# Recognition of a Ribosomal Subunit Interface Protein by a Helical Minibinder

The target was a ribosomal subunit interface protein from Cellvibrionaceae, possibly a single domain of it.

Target sequence: MQINLSGHHVEVTEALRQCVHAKLSKVFSHNPSLSSISVVLNVEPKQQSVEMITQFMGTQVAIRAVAQDLYEAIPSAAKKLEAALKHRKGQVKSHGNTRVSDNITDGLSVAANVSDEEVNNVA

Starting binder, 89 residues: SERRRILRELERSLGRLEALMEEDDEDFILAFFPAQAKESSNERIKRFFEKYLRRLERARGDKEKRQEILEEALRELREMVRRQRAALQ

Modelled complex:
């Protein structure tokens, strides 16, 4: 289990490192084929974010979680990563090509009802 | 002011703890509390997180007890925020 952890505009303290390790230990446990996860912590005045990138079942999986605070973003990112890994696993087994559009930050964009009238009005 | 800085730290801690209530990950919870104590420069906030860390450690493996302790911590932190806001008047 290897975690490559870096900070952008934030010092990666031992406190932050232990919290990231605690969360990602579960991701590795649930997905034992993973060898490493790269994590970038980012702090800006109005938002904080966590990016996580890994290789899984022949593809790169990358997610980003945004919150007011890194201690909120870290669990959110781990949840998003695990959901993306689970979805990838389901795609490989089911032979399906369906993409999960919910990994876009605005889940409302999933309303695949093109009957949103914009198509009709343009014409 | 110093009182306003303490209030902002208390409010930040409260938001973090409220978000933590959705966590079922015992290892993360046990890393979170000492992290908050270590990062705080305020002795009341440090002692708050250290007190609840000790209780959470004793309840390791007991999910129902852990939830009770977290709910108590949340109630106490909310009261600390309330008192600090009142002190700014």
């Amino acid at each position: 289990m290897q975690i490559n952890l870096s900070g952008h505009h934030v010092e990666v303290t031992e406190a932050l490192r232990q919290c990231v390790h605690a969360k990602l230990s579960k991701v590795f446990s649930h997905n034992p084929s993973l060898s490493s996860i790269s994590v970038v912590l980012n702090v800006e005045p109005k938002q904080q974010s966590v990016e996580m990138i890994t290789q899984f079942m022949g593809t790169q999986v990358a997610i980003r979680a945004v919150a007011q605070d890194l201690y909120e973003a870290i669990p959110s990112a781990a949840k998003k990563l695990e959901a993306a890994l689970k979805h990838r696993k389901g795609q490989v087994k089911s032979h399906g090509n369906t993409r999960v559009s919910d990994n876009i930050t605005d889940g409302l964009s999933v309303a695949a009802n093109v009957s949103d009238e914009e198509v009709n009005n343009v014409a | 002011s110093e009182r306003r800085r303490i209030l902002r730290e208390l409010e930040r801690s409260l938001g973090r703890l409220e978000a933590l209530m959705e966590e079922d990950d015992e290892d993360f919870i046990l890393a979170f509390f000492p992290a908050q104590a270590k990062e705080s420069s305020n002795e009341r906030i440090k002692r708050f997180f250290e007190k609840y860390l000790r209780r959470l450690e004793r309840a390791r493996g007991d999910k129902e007890k852990r939830q009770e302790i977290l709910e108590e911590a949340l109630r106490e932190l909310r009261e600390m925020v309330r008192r600090q806001r009142a002190a700014l008047q």

The site was largely helical. One stretch of the target presented Glu14, Ala15, Cys19, Lys23 and Lys26, and another supplied Tyr71, Glu72 and Pro75, next to the loop residue Asp69. The binder met it with its first two helices and their connecting loop.

All structures and outcomes described here were predicted by computation, and none was tested by experiment. Each candidate was made from, and compared with, the best design so far, called the template.

## K38M and S40A

K38M with S40A improved predicted affinity. On the binder's second helix, Lys38 had made no lasting contact, whereas Met38 lay against target Glu14 and Ala15, plausibly covering more surface with its uncharged chain. Loop position 40 engaged the target in neither form. The two effects were not separated, and both substitutions entered the template.

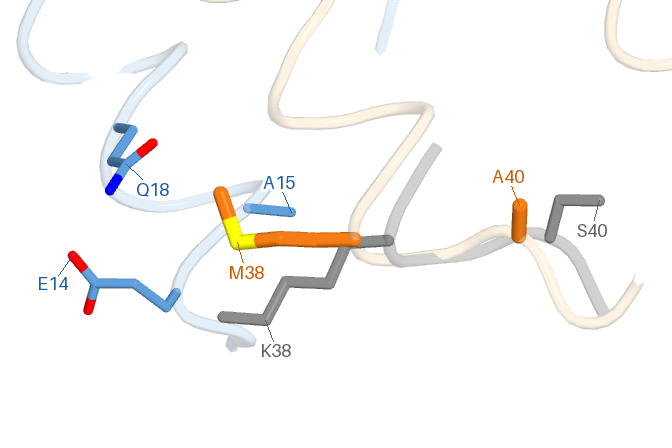
K38M and S40A with target Glu14, Ala15 and Gln18, showing old side chains in gray, new ones in orange and target residues in blue. The close-ups each come from a single predicted structure, whose polar contacts are dashed; the text counts only contacts that most of the models share.

## G15K and E39R

The computed outcome for G15K with E39R was a large loss. Binder Gly15, on the first helix, had grazed target Glu72, while binder Glu39 had rested on target Ala15 and Tyr71 and hydrogen-bonded to the latter. No reliable arrangement emerged, perhaps because arginine could not replace that hydrogen-bond acceptor.

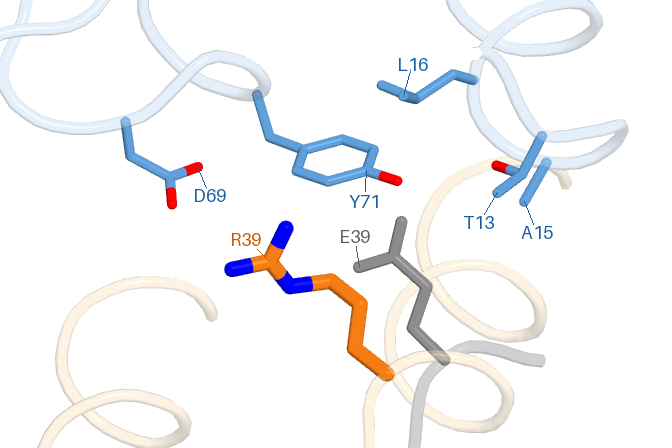
E39R with target Ala15, Leu16 and Tyr71.

## E23L and D25A

The E23L, D25A variant was predicted to be a severely impaired binder. In the binder's loop, Glu23 had formed a salt bridge with target Lys23, and Asp25 with target Lys23 and Lys26. Nonpolar replacements could not pair with these charges, which may explain why no dependable complex was found.

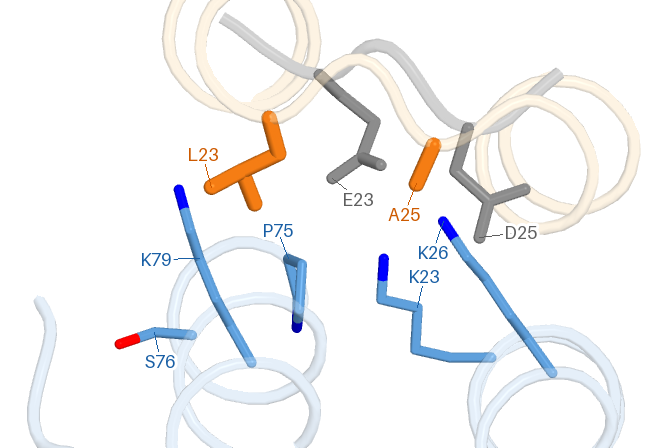
D25A and E23L with target Lys23, Lys26 and Pro75.

## M38Q, K46R and R58A

M38Q, K46R and R58A produced roughly equivalent predicted binding, and the template was kept. Binder Gln38 held target Ala15 but lost Glu14, while positions 46 and 58, on the third helix, remained uninvolved. Methionine therefore seemed dispensable at position 38.

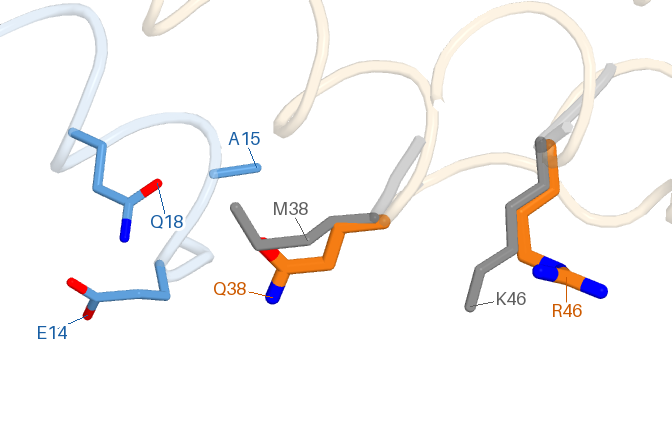
M38Q and K46R with target Glu14, Ala15 and Gln18.

## Q36W, M38R and E39W

Q36W, M38R and E39W sharply weakened predicted affinity. Binder Gln36 had only brushed target Tyr71, but Met38 and Glu39 had both covered target Ala15. The complex could not be modelled with confidence; three bulky replacements on the second helix may have crowded the site while removing Glu39's hydrogen bond.

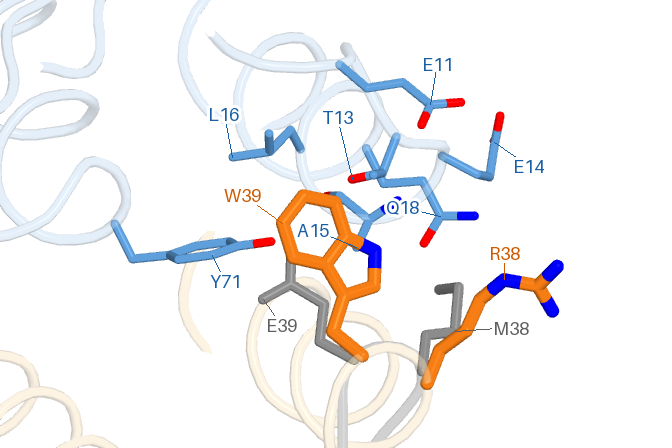
E39W and M38R, overlaid on the template's pose, with target Glu14, Ala15 and Tyr71.

## F28D and F32H

For F28D with F32H, the modelled result was a heavy loss. On the binder's second helix, Phe28 had nestled against target Cys19, Lys23 and Pro75, and Phe32 against Tyr71. Polar replacements probably suited these largely nonpolar contacts poorly, and the binder's placement became uncertain.

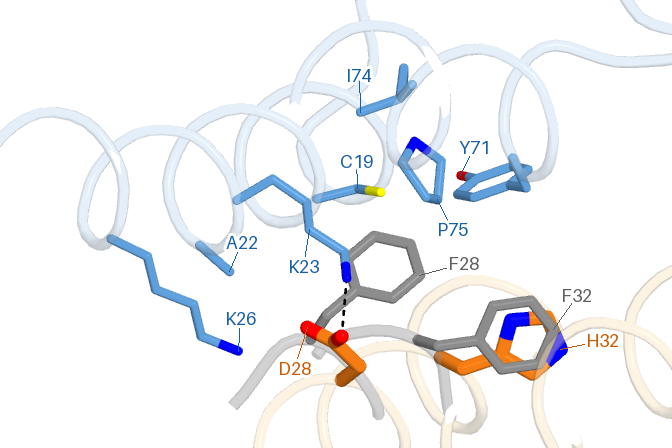
F28D and F32H with target Cys19, Lys23, Tyr71 and Pro75.

## R12H, E23Q and Q36I

The R12H, E23Q, Q36I candidate was a much poorer binder in prediction. Binder position 12 still skimmed target Asp69, and Ile36 gained packing on target Tyr71. Binder Gln23 reached target Pro75 but traded the salt bridge with target Lys23 for a hydrogen bond. The lost charge may have outweighed the added packing.

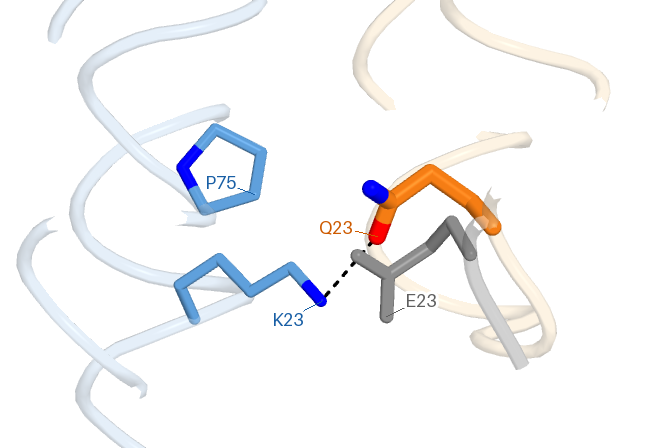
E23Q with target Lys23 and Pro75.

## R16I, E23K and F28S

R16I, E23K and F28S gave far looser computed binding, with no trustworthy placement. Binder Arg16, on the first helix, had lain against target Asp69 and Tyr71 and paired with the aspartate's charge, which isoleucine could not do. E23K also reversed the charge that had faced target Lys23, and F28S removed the ring beside target Cys19.

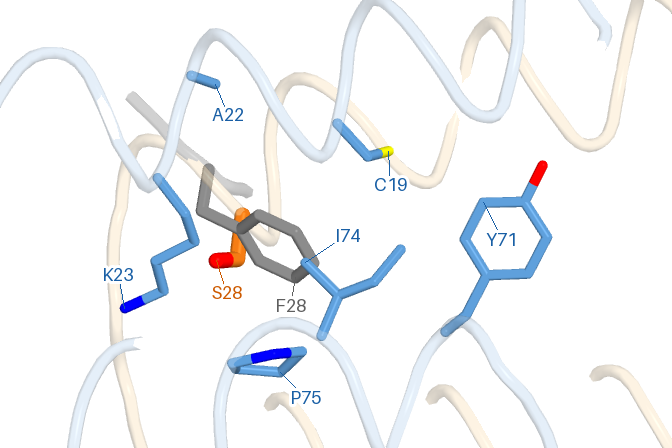
F28S, overlaid on the template's pose, with target Cys19, Lys23 and Pro75.

## F28L and F32G

F28L with F32G greatly reduced predicted affinity, leaving the complex unresolved. Leucine offered target Cys19 and Pro75 a smaller nonpolar group than binder Phe28 had. Glycine offered target Tyr71 no side chain and may also have loosened the binder's helix.

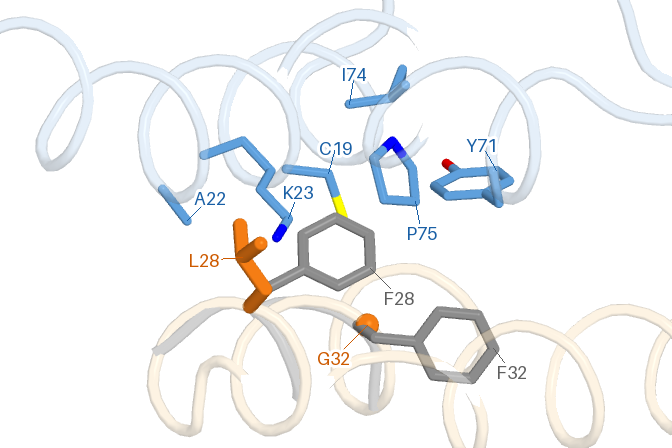
F28L and F32G, overlaid on the template's pose, with target Cys19, Tyr71 and Pro75.

## R16Y, E23K and Q36R

The predicted outcome of R16Y, E23K and Q36R was a steep loss. The binder gave up the side chains that had formed salt bridges with target Asp69 and Lys23, and gained a positive charge near target Tyr71. Poorer charge matching could explain the absence of a credible complex.

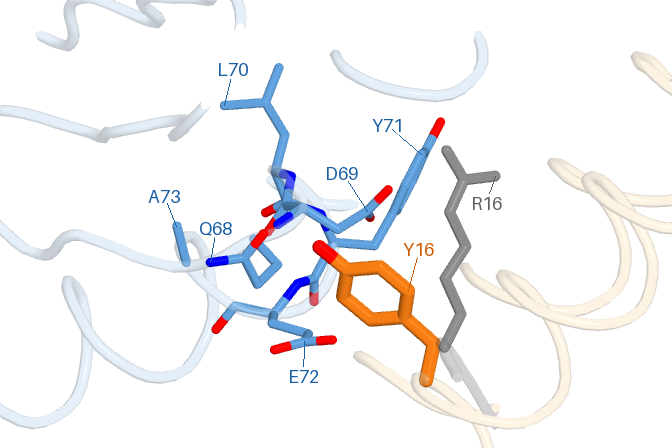
R16Y, overlaid on the template's pose, with target Asp69, Tyr71 and Glu72.

## F28L, A31Q and Q36M

The F28L, A31Q, Q36M variant was computed to be badly impaired and had no well-defined position. Binder Phe28 and Ala31 had both touched target Cys19, so shrinking one and enlarging the other may have spoiled a close fit. Q36M altered only a marginal contact with target Tyr71.

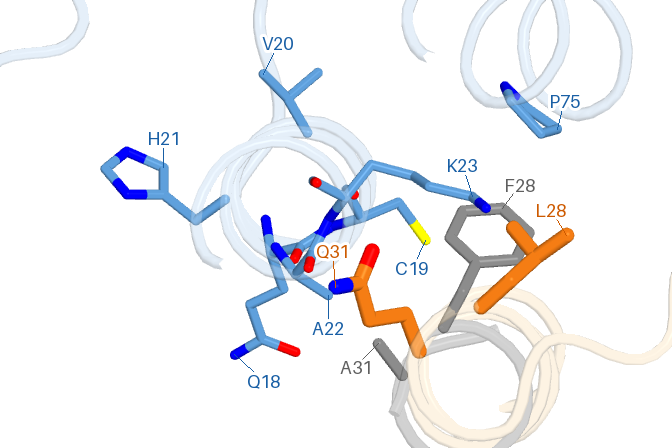
F28L and A31Q, overlaid on the template's pose, with target Cys19, Ala22 and Lys23.

## M38Q and E39A

M38Q with E39A produced much weaker predicted binding. Binder Gln38 only grazed target Ala15, and Ala39 lost Glu39's packing and its hydrogen bond to target Tyr71. Because M38Q had been tolerated earlier, albeit with other partners, E39A was the likelier cause.

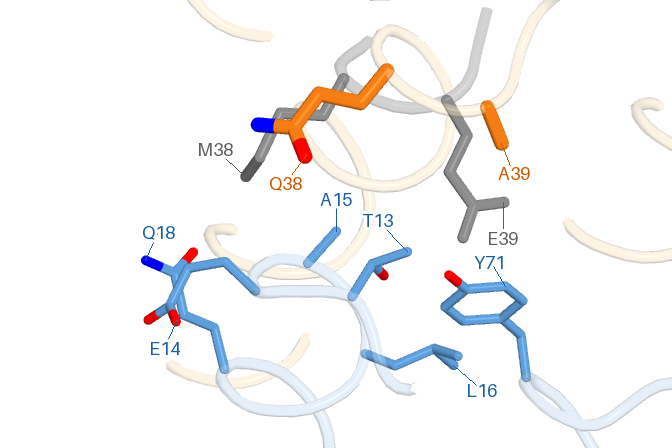
E39A and M38Q with target Glu14, Ala15 and Tyr71.

## D25G, D27Y and Q36I

D25G, D27Y and Q36I cut predicted affinity drastically, and no convincing complex remained. Binder Asp25 had paired with target Lys23 and Lys26, and Asp27, opening the second helix, had lain against Lys26. Removing both acids probably mattered more than changing the slight contact between binder Gln36 and target Tyr71.

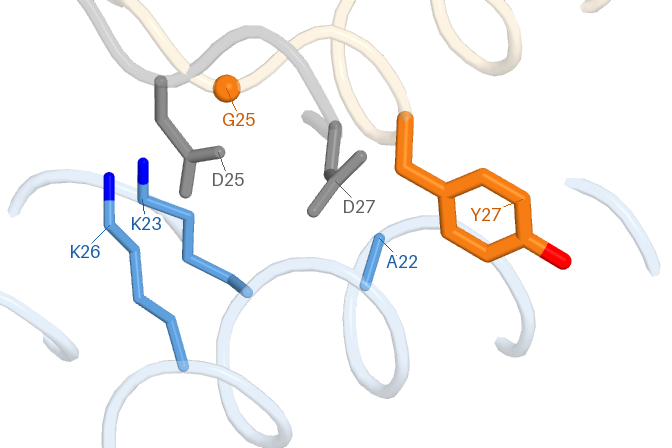
D27Y and D25G with target Ala22, Lys23 and Lys26.

## E23D, F28M and E39V

For E23D, F28M and E39V, the computed result was a major loss, and the binder sat differently. Its Asp23 hydrogen-bonded to target Tyr71 instead of pairing with Lys23; its Met28 touched target Cys19, Tyr71 and Pro75; and its Val39 moved to target Val43, Glu44 and Pro45. These contacts apparently did not compensate for the original ones.

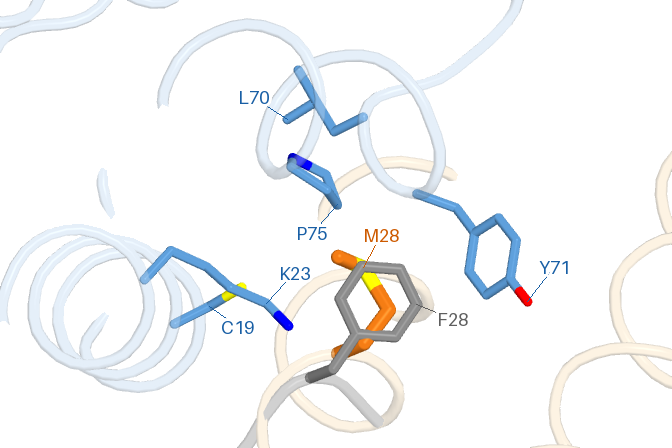
F28M, with the old binder overlaid on the new pose, beside target Cys19, Tyr71 and Pro75.

## D27E, F28L and A35T

The D27E, F28L, A35T candidate was expected to bind far worse and could not be placed reliably. D27E preserved the charge near target Lys26, but F28L again removed the ring beside target Pro75. Branched threonine may also have fitted poorly where binder Ala35 had met target Ala15 and Tyr71.

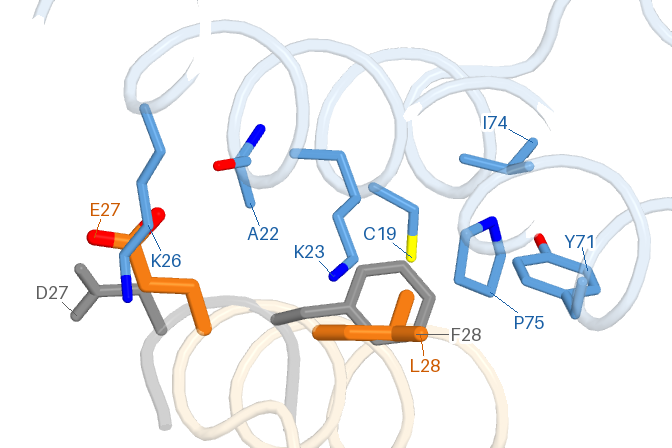
F28L and D27E, overlaid on the template's pose, with target Cys19, Lys26 and Pro75.

## E23N and F28H

E23N with F28H led to much looser modelled binding and an uncertain complex. Asparagine lacked the charge that binder Glu23 had offered target Lys23. Histidine kept a ring at binder position 28, but a smaller, more polar one, perhaps ill suited to target Cys19 and Pro75.

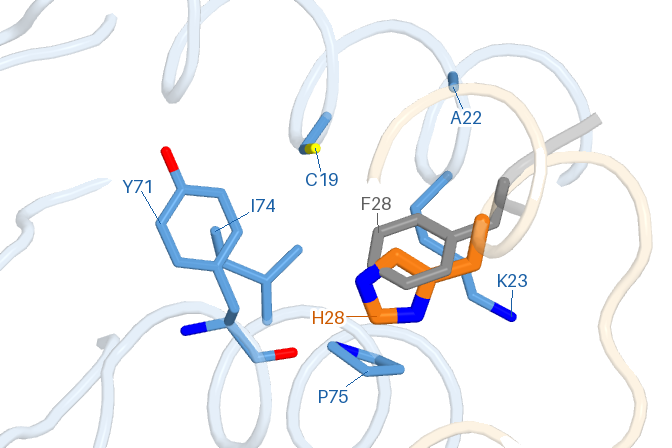
F28H, overlaid on the template's pose, with target Cys19, Lys23 and Pro75.

## E23H and A35M

E23H with A35M strongly lowered predicted affinity, yielding no firm placement. The binder again lost an acidic partner for target Lys23, and methionine may have overfilled the space that its Ala35 had occupied against target Ala15 and Tyr71.

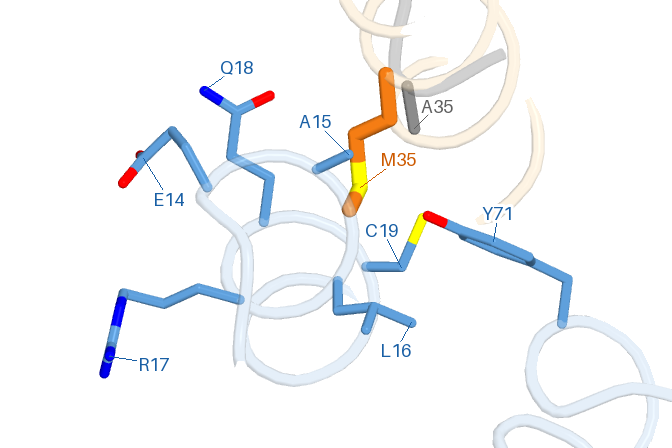
A35M, overlaid on the template's pose, with target Ala15, Cys19 and Tyr71.

## R12Q, R16P and A19S

The predicted outcome for R12Q, R16P and A19S was a large loss. Binder Gln12, like the arginine before it, skimmed target Asp69. Pro16 still touched that aspartate but lost the salt bridge and the contact with target Tyr71, and may have distorted the first helix. Binder Ser19 only brushed target Glu72, where alanine had packed.

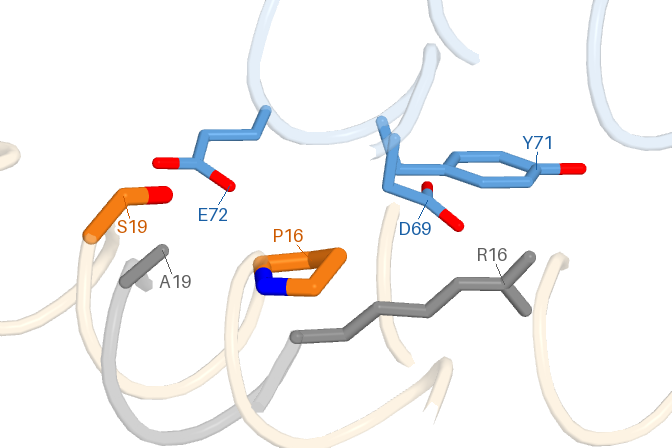
R16P and A19S with target Asp69, Tyr71 and Glu72.

## E22D, P34A and A87L

The E22D, P34A, A87L variant was predicted to be an improved binder and became the template. Binder position 22, in the loop, and position 87, on the fourth helix, made no lasting target contact before or after, while Ala34 newly grazed target Gln18. The contacts did not explain the gain, although removing proline may have steadied the second helix.

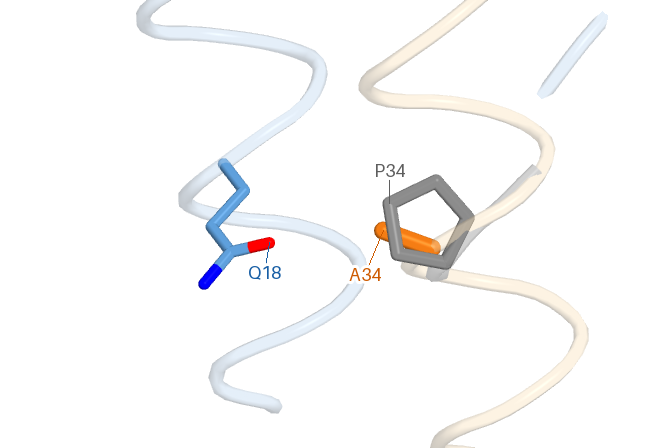
P34A with target Gln18.

## The resulting design

The best design carried E22D, P34A, K38M, S40A and A87L. It was predicted to bind far better than the starting binder, through a confidently modelled interface.

Final sequence: SERRRILRELERSLGRLEALMDEDDEDFILAFFAAQAMEASNERIKRFFEKYLRRLERARGDKEKRQEILEEALRELREMVRRQRALLQ

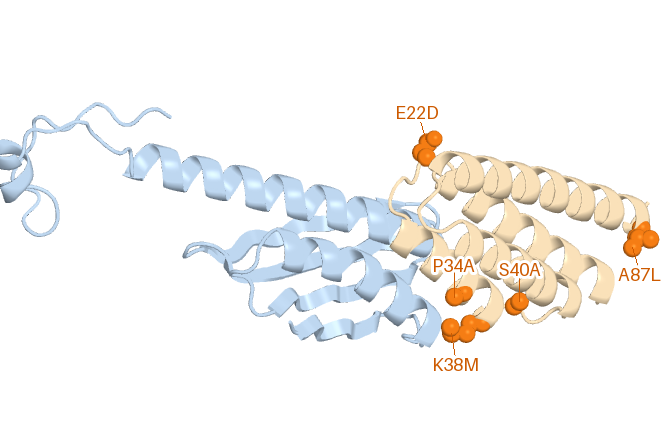
The final complex, with the target in pale blue, the binder in pale orange and side chains differing from the start as orange spheres.

## What the predictions favored

Substitutions always came in groups, so preferences at single positions remained inferences. The predictions favored a nonpolar center on the binder's second helix: Phe28 against target Cys19, Lys23 and Pro75, Phe32 against target Tyr71, and small alanines at positions 31 and 35. Around it they favored matched polar groups, with binder Arg16 facing target Asp69, the acids Glu23, Asp25 and Asp27 facing target Lys23 and Lys26, and Glu39 hydrogen-bonding to target Tyr71.

At the margin, an uncharged methionine or glutamine appeared to suit binder position 38, beside target Ala15, and alanine at position 34 accompanied a predicted gain. The changes to avoid were neutralizing or reversing the paired charges, replacing either phenylalanine, enlarging Ala31 or Ala35, and introducing proline into a contacting helix.